# Designing a minibinder against a DUF4326 protein

The target is a DUF4326 domain-containing protein from Actinomycetes.

Target sequence: MTPARRVQRRRRRGWRKPPGAIIVDRTSRYGNPFTVAAALATGAATTVAEAHQWCRDRYRQWLVGADPRDADVMVVGRTAFDRRWVRAHLHHLRGRTLCCSCPPRLACHADVLADLAERPPATTAGAGHASR

Starting binder: QDYDDSEVEDAIEVVQEFLEEFRGRGEDAESRKKLANVRRILAYVEEILEEAEDSEEERDPAYERLRALARRLRAEFRRRQRAASSSSSARASQ

Structure prediction before any mutation:
């Protein structure tokens, strides 16, 4: 039986992370620095579902280095997220269930992490995008 | 729909930023764009707070803080929206 690729982390009493699953929300260094609240506040998205898509897509772009203006380290509140660390640790996610708070029906950066973690190491790691 | 601690904290930060902007500056065309963004954030925050009312999460300190900040932002939004609407109506003279 193949475990689910993505599982929603819940705040309910009694909920436990599945054995062997990896937390990838913002309590983890794999967290997404692009937030739904910011997407809505700036007008980058106008609905919650669109905001989740925007955050997932922005996370991918940041992680793969598509925009040369993006910093390696993004700060949200008191937490820093370093894309260099994530790139170096993608291999730990291969074949693992990823836990994030996003509802299953909504886009989530966990899908980006899973996708990149399952890819074979391309030419010189992580930079497989032709435009950069 | 469950909102987690990080989403509540994100909302708190955004609401605080809007409140600070309203304190420091105010006026002009950027203010209208800002009001549209604030309206959208208030709608999102209301959904978060309504979900908390339907559960026992209402006692969480983060939800209490968000509720207090949202009241302040809503009051500022209404005040500025009323001023913007009066200005627009007077100009159109309808």
């Amino acid at each position: 039986m193949t475990p689910a690729r993505r599982v929603q982390r819940r705040r309910r009493r009694g909920w436990r992370k599945p054995p062997g699953a990896i937390i990838v929300d913002r309590t983890s260094r794999y967290g997404n620095p692009f937030t739904v609240a910011a997407a809505l506040a700036t007008g980058a998205a106008t609905t919650v579902a669109e905001a989740h898509q925007w955050c997932r897509d922005r996370y991918r772009q940041w992680l793969v280095g598509a925009d040369p203006r993006d910093a390696d380290v993004m700060v949200v509140g008191r937490t820093a997220f370093d894309r260099r660390w994530v790139r170096a640790h993608l291999h730990h996610l291969r074949g693992r269930t990823l836990c994030c708070s996003c509802p299953p029906r909504l886009a989530c950066h966990a899908d980006v992490l899973a996708d990149l973690a399952e890819r074979p190491p391309a030419t010189t790691a992580g930079a497989g995008h032709a435009s950069r | 729909q469950d909102y987690d601690d990080s989403e509540v904290e994100d909302a708190i930060e955004v609401v605080q930023e809007f409140l600070e902007e309203f304190r420091g500056r105010g006026e002009d065309a950027e203010s209208r764009k800002k009001l549209a963004n604030v309206r959208r954030i208030l709608a999102y925050v209301e959904e978060i707070l309504e979900e908390a009312e339907d559960s026992e999460e209402e006692r969480d300190p983060a939800y209490e803080r968000l509720r207090a900040l949202a009241r302040r932002l809503r009051a500022e939004f209404r005040r500025r929206q009323r001023a913007a609407s009066s200005s627009s109506s007077a100009r159109a003279s309808q």

Every structure here is a prediction, and every binding outcome is inferred from those structures rather than measured.

1. Problem: What does D10W, in the binder's first helix, do to the starting design? Solution: It is predicted to be very damaging. Binder D10 forms a salt bridge with target R26 and rests against T35, whereas the tryptophan candidate cannot be placed reliably on the target. Lost charge and added bulk could both contribute. The starting design remains the parent, the best design so far.

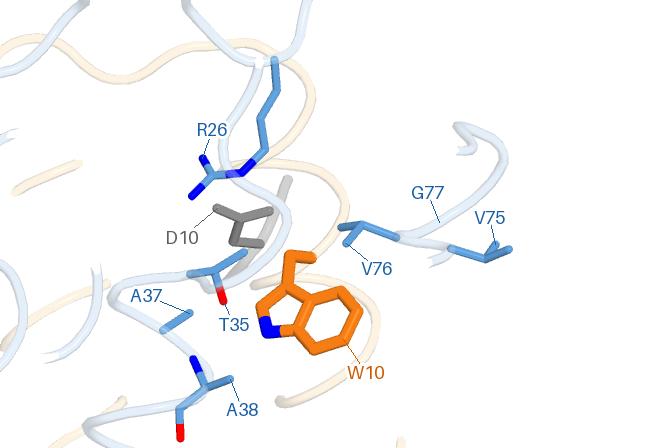
D10W near target R26 and T35, with the old side chain in gray, the new one in orange and target residues in blue. These views use one predicted model apiece and draw its polar contacts as dashes; the text follows the consensus of the predictions, so the two can differ.

2. Problem: How does S6R+R40V+E56K fare, spanning the first two helices and a loop? Solution: This candidate is predicted to bind more weakly and is dropped. Binder R6 still touches target R26 but loses serine's hydrogen bond and brings like charges together. Binder V40 keeps contact with target L40 and T46, but its side chain cannot make arginine's hydrogen bond to the L40 backbone. Position 56 has no lasting contact either way. The binder also shifts, and no single replacement can be blamed.

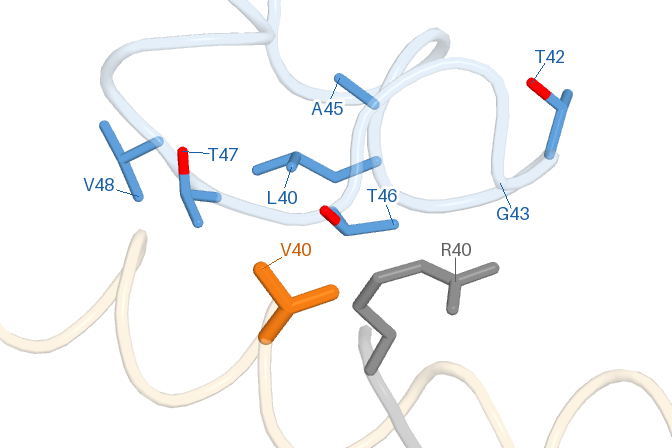
R40V beside target L40, T46 and T47.

3. Problem: What happens with E13G in the first helix? Solution: The replacement is predicted to be neutral, and the parent stays. Neither glutamate nor glycine makes a lasting contact with the target here, which probably explains the indifference, even though glycine tends to loosen helices.

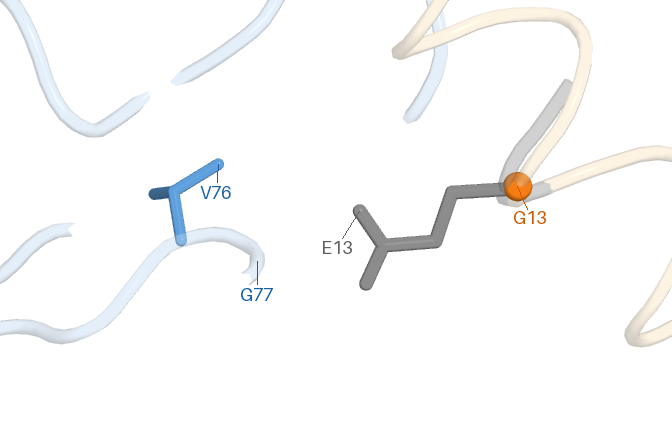
E13G with target V76 and G77.

4. Problem: What comes of F18V+I41L+A43D across the first two helices? Solution: The set is predicted to be tolerated, but offers no gain and is not kept. Binder V18 only grazes target A41, where phenylalanine packed. Binder L41 retains target A37 but gives up L40 and A41, and position 43 stays out of contact. The binder shifts and its V14 picks up target A38, which may offset some of the lost packing.

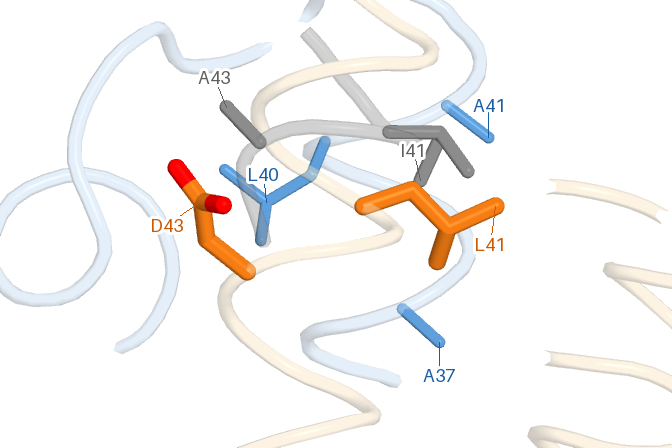
I41L+A43D with target A37, L40 and A41.

5. Problem: How do three helical tyrosines, S6Y+N37Y+R40Y, compare with the parent? Solution: They are expected to hurt badly. In the parent, binder S6 hydrogen-bonds with target R26, while binder N37 and R40 bond to the backbone of target A41 and L40, respectively. The candidate has no dependable binding arrangement. Large rings may be unable to reproduce that hydrogen-bond geometry, though their individual effects are unresolved.

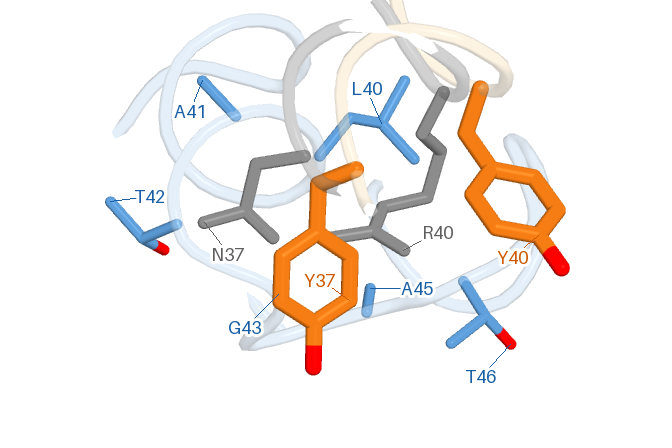
N37Y+R40Y overlaid on the parent's pose, near target L40, A41 and T46.

6. Problem: What is the effect of D10F in the first helix? Solution: Much weaker binding is predicted. Phenylalanine has no charge to pair with target R26 and no polar group to offer T35, and the modelled complex becomes uncertain. Together with D10W, this suggests that an aromatic ring is a poor substitute for the small acid.

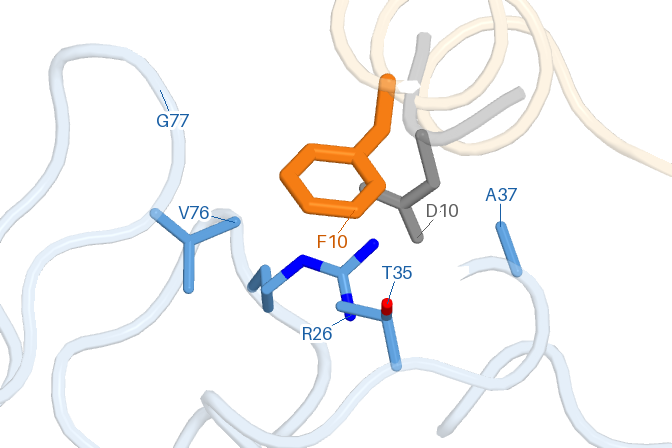
D10F overlaid on the parent's pose, near target R26 and T35.

7. Problem: Does I41W, in the second helix, change the picture? Solution: It is predicted to be strongly deleterious. Binder I41 sits against the nonpolar patch of target A37, L40 and A41, and with tryptophan no convincing complex emerges. Both side chains are hydrophobic, so the likely difficulty is fitting a broad ring between closely packed helices.

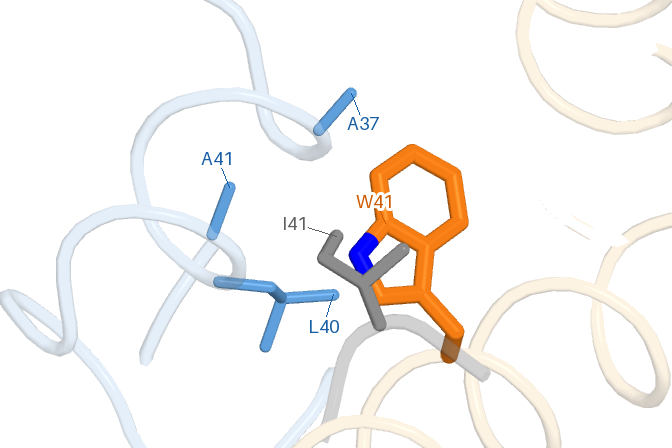
I41W facing target A37, L40 and A41.

8. Problem: What does adding a hydroxyl through F18Y do in the first helix? Solution: This candidate is predicted to bind far more weakly. Binder F18 leans on target A41, while the tyrosine version has no trustworthy placement. A hydroxyl could be awkward in nonpolar surroundings, but that contact alone does not explain so large an effect.

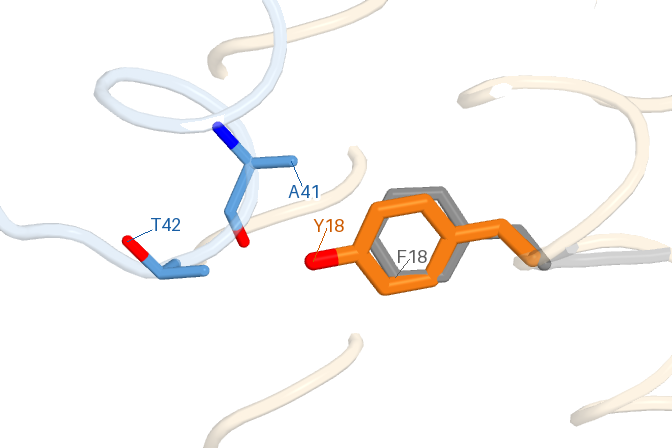
F18Y overlaid on the parent's pose, beside target A41 and T42.

9. Problem: How does Q1M+D4Q+I41K perform, changing the N-terminal loop and second helix? Solution: The combination is expected to hurt severely. In the parent, binder Q1 touches target P103, and binder D4 hydrogen-bonds to target S101 while lying near the like-charged D25. Any relief from removing that charge is hidden, as the candidate's position becomes uncertain. Lysine facing nonpolar target A37, L40 and A41 is a plausible cause, but it is not tested alone.

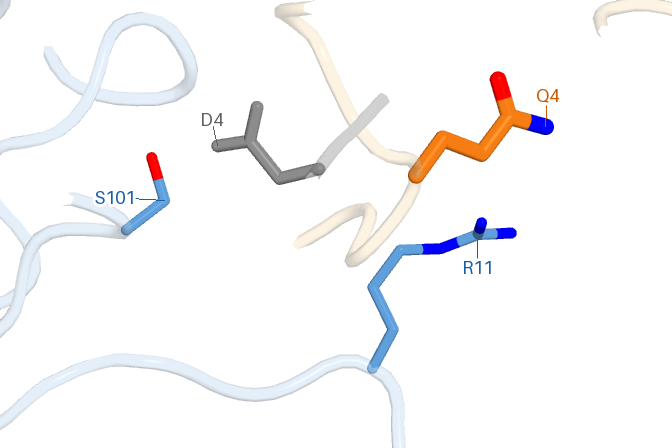
D4Q overlaid on the parent's pose, with target R11 and S101.

10. Problem: What follows from Y3F+I41L+D60E, in two loops and the second helix? Solution: Binding is predicted to weaken. Binder position 3 just brushes target R11 before and after, and position 60 loses its faint contact with that arginine. As in candidate 4, binder L41 keeps target A37 but loses L40 and A41. Hydrogen bonds from binder S6 and R40 also disappear. Isoleucine's branching may cover this patch better, though the neutral candidate 4 shows that leucine can be accommodated.

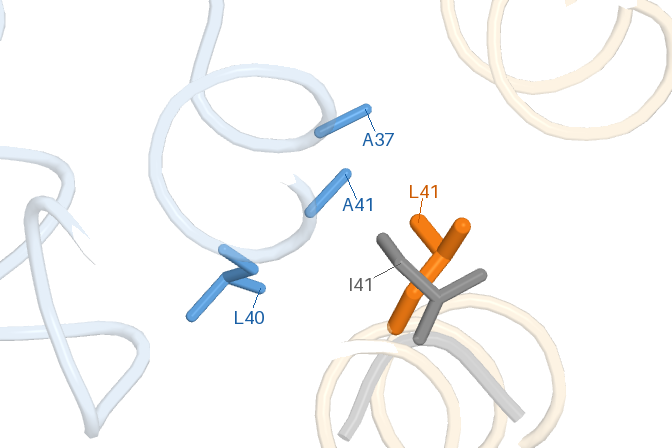
I41L facing target A37, L40 and A41.

11. Problem: What if the first helix trades an acid for its amide, D10N? Solution: The replacement is predicted to be deleterious. Binder N10 stays against target T35 and gains a hydrogen bond to it, but the salt bridge to R26 is gone. Binder S6 also loses its bond to target R26, and binder I41 its contact with target L40. Because asparagine preserves size and costs less than the aromatics, both charge and fit appear to matter.

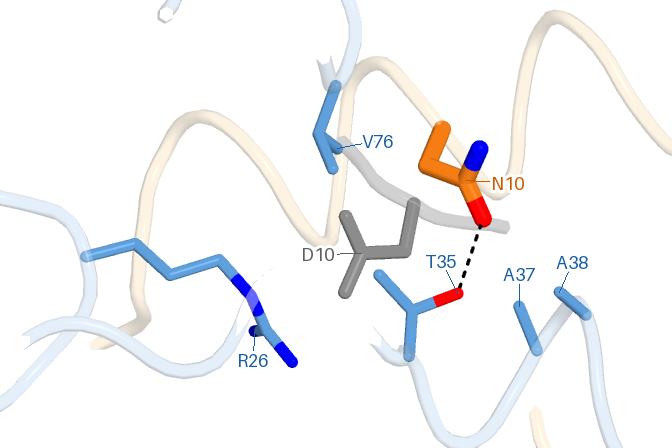
D10N near target R26 and T35.

12. Problem: Where does E7S+F18Y+Y44L, in the first two helices, leave the binder? Solution: It is predicted to bind more weakly than the parent. Binder L44 reaches the same target residues as tyrosine: V36, A37, L40 and V48. However, binder S7 loses glutamate's glancing contact with target R26, and binder Y18 only skims target A41. The binder shifts, shedding hydrogen bonds from D4 and S6. The contacts do not explain why the setback is milder than with F18Y alone.

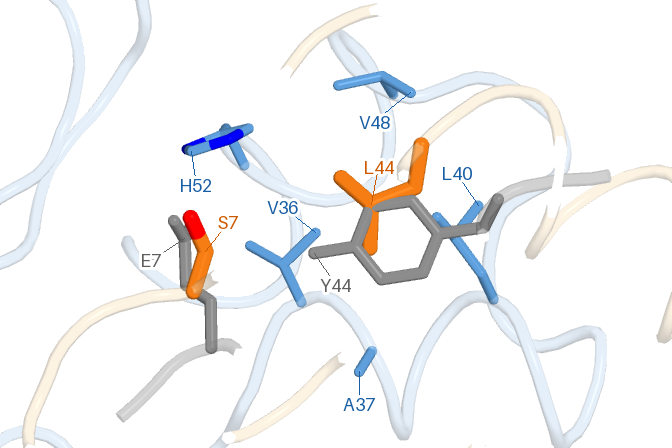
Y44L+E7S with target V36, A37, L40 and V48.

13. Problem: How does D10N+F18L+R40K, also in those helices, turn out? Solution: It is predicted to be highly damaging, with no well-defined complex. The replacements remove the acid paired with target R26, the ring against target A41 and the arginine bonded to the target L40 backbone. The loss exceeds that of D10N alone, suggesting that one or both of the other replacements add to it here.

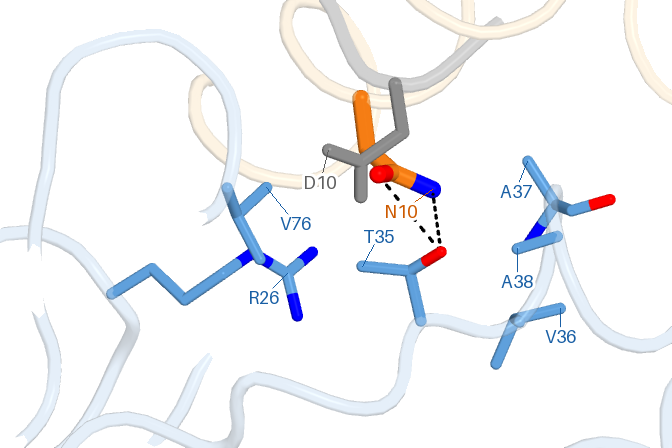
D10N with target R26, T35 and A37.

14. Problem: What does N37W do in the second helix? Solution: It is expected to hurt greatly. Binder N37 nestles against target A41 and hydrogen-bonds to its backbone, while the tryptophan candidate finds no reliable placement. A compact amide probably suits this close approach better than a large, rigid indole.

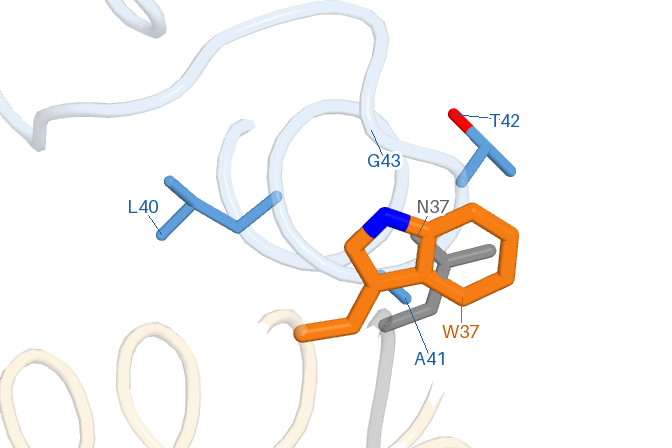
N37W beside target L40, A41, T42 and G43.

15. Problem: What does E57W do in the loop after the second helix? Solution: This candidate is predicted to bind more tightly and becomes the parent. Binder E57's salt bridge with target R11 gives way to tryptophan packing against R11 and R12. Aromatic rings can lie favorably along arginine side chains, which may outweigh the lost charge pair. Neighboring binder E56 also gains contact with target R13 and a hydrogen bond to its backbone, so the benefit may extend beyond the ring.

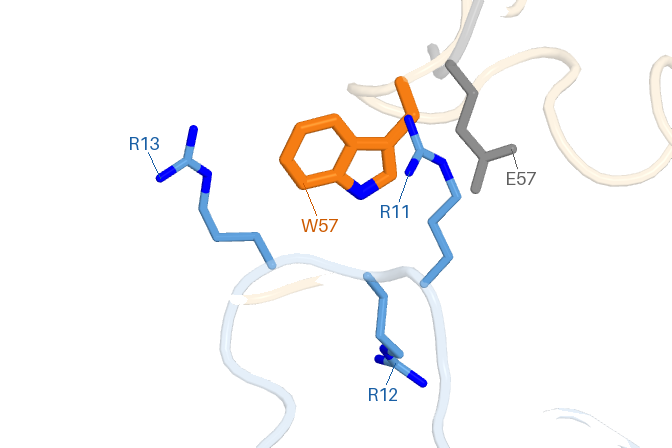
E57W with target R11, R12 and R13.

16. Problem: With W57 in place, how does F18V in the first helix fare? Solution: The replacement is predicted to be very deleterious. It removes the ring resting on target A41, and the binder can no longer be positioned with confidence. Valine may be too short here, but it was tolerated within candidate 4, so its cost seems to depend on the surrounding sequence.

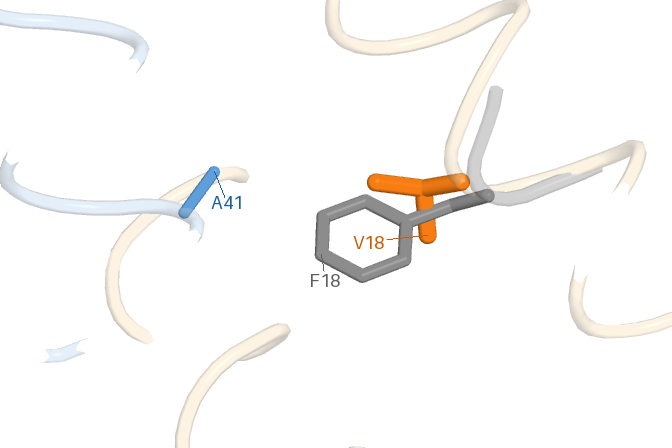
F18V overlaid on the parent's pose, beside target A41.

17. Problem: What results from E7D+A11S+F18L, all in the first helix? Solution: The set is predicted to be highly beneficial and is carried forward. Locally, little explains it: binder D7 loses faint contacts with target R26 and S101, binder S11 grazes target A37 as alanine did, and binder L18 only brushes target A41. Farther away, binder Q1 gains packing against target R10 and hydrogen bonds with Q8 and the R11 backbone. A better-seated N-terminus may account for the gain, but no single replacement can take the credit.

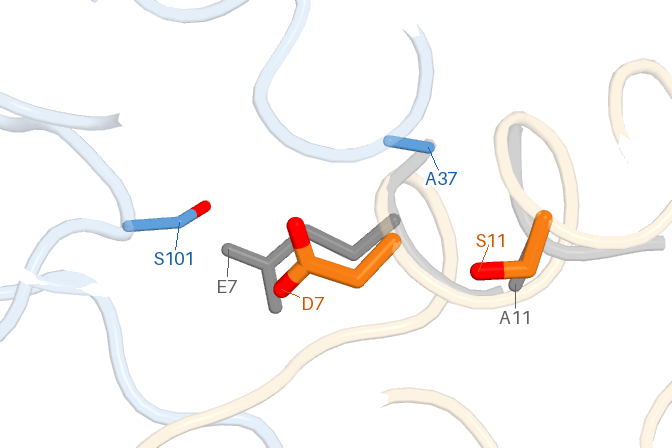
E7D+A11S with target A37 and S101.

18. Problem: How does Q1N+D10R+E56V, in two loops and the first helix, compare with this parent? Solution: Far weaker binding is predicted, and the parent stays. Binder N1 shortens the residue that engages target Q8, R10 and R11, while binder R10 puts a positive charge where aspartate paired with target R26. Binder E56 only skims target R13 in this parent. No credible complex emerges. The charge reversal is a likely contributor, given the other results at binder position 10, but it is not isolated.

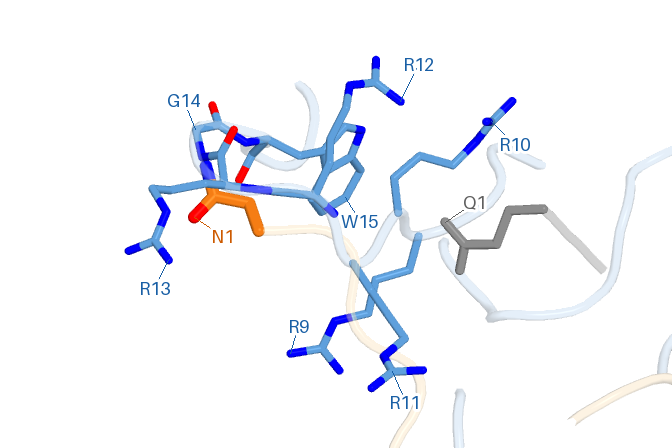
Q1N overlaid on the parent's pose, near target R9, R10 and R11.

The best design is candidate 17, which carries E7D+A11S+F18L+E57W and is predicted to bind much more tightly than the starting binder.

Final binder: QDYDDSDVEDSIEVVQELLEEFRGRGEDAESRKKLANVRRILAYVEEILEEAEDSEWERDPAYERLRALARRLRAEFRRRQRAASSSSSARASQ

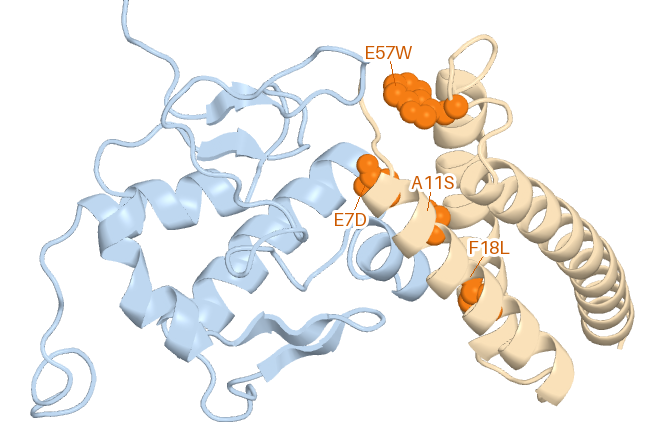
The final complex, with the target in pale blue, the binder in pale orange and the side chains that differ from the start as orange spheres.

What does this target want from a binder? The predictions favor a small acid at binder position 10 to pair with target R26, and hydrophobic side chains at binder V14, I41 and Y44 to cover the patch formed by target V36, A37, L40, A41 and V48. Beside that patch, they favor hydrogen-bond donors, binder N37 and R40, that reach the target's backbone.

Along the target's arginine-rich stretch, the predictions favor tryptophan at binder position 57, against target R11. In the best design, binder Q1 and Y63 also hydrogen-bond to that residue, while binder D2 pairs with target R105 and binder D4 bonds to target S101. None of those four is tested alone.

The predictions argue against removing the charge at binder position 10 and against bulky aromatics at 10, 37 or 41. Binder position 18 calls for care: tyrosine and valine are each expected to hurt badly as single replacements, and leucine is favored only as tested, alongside D7, S11 and W57.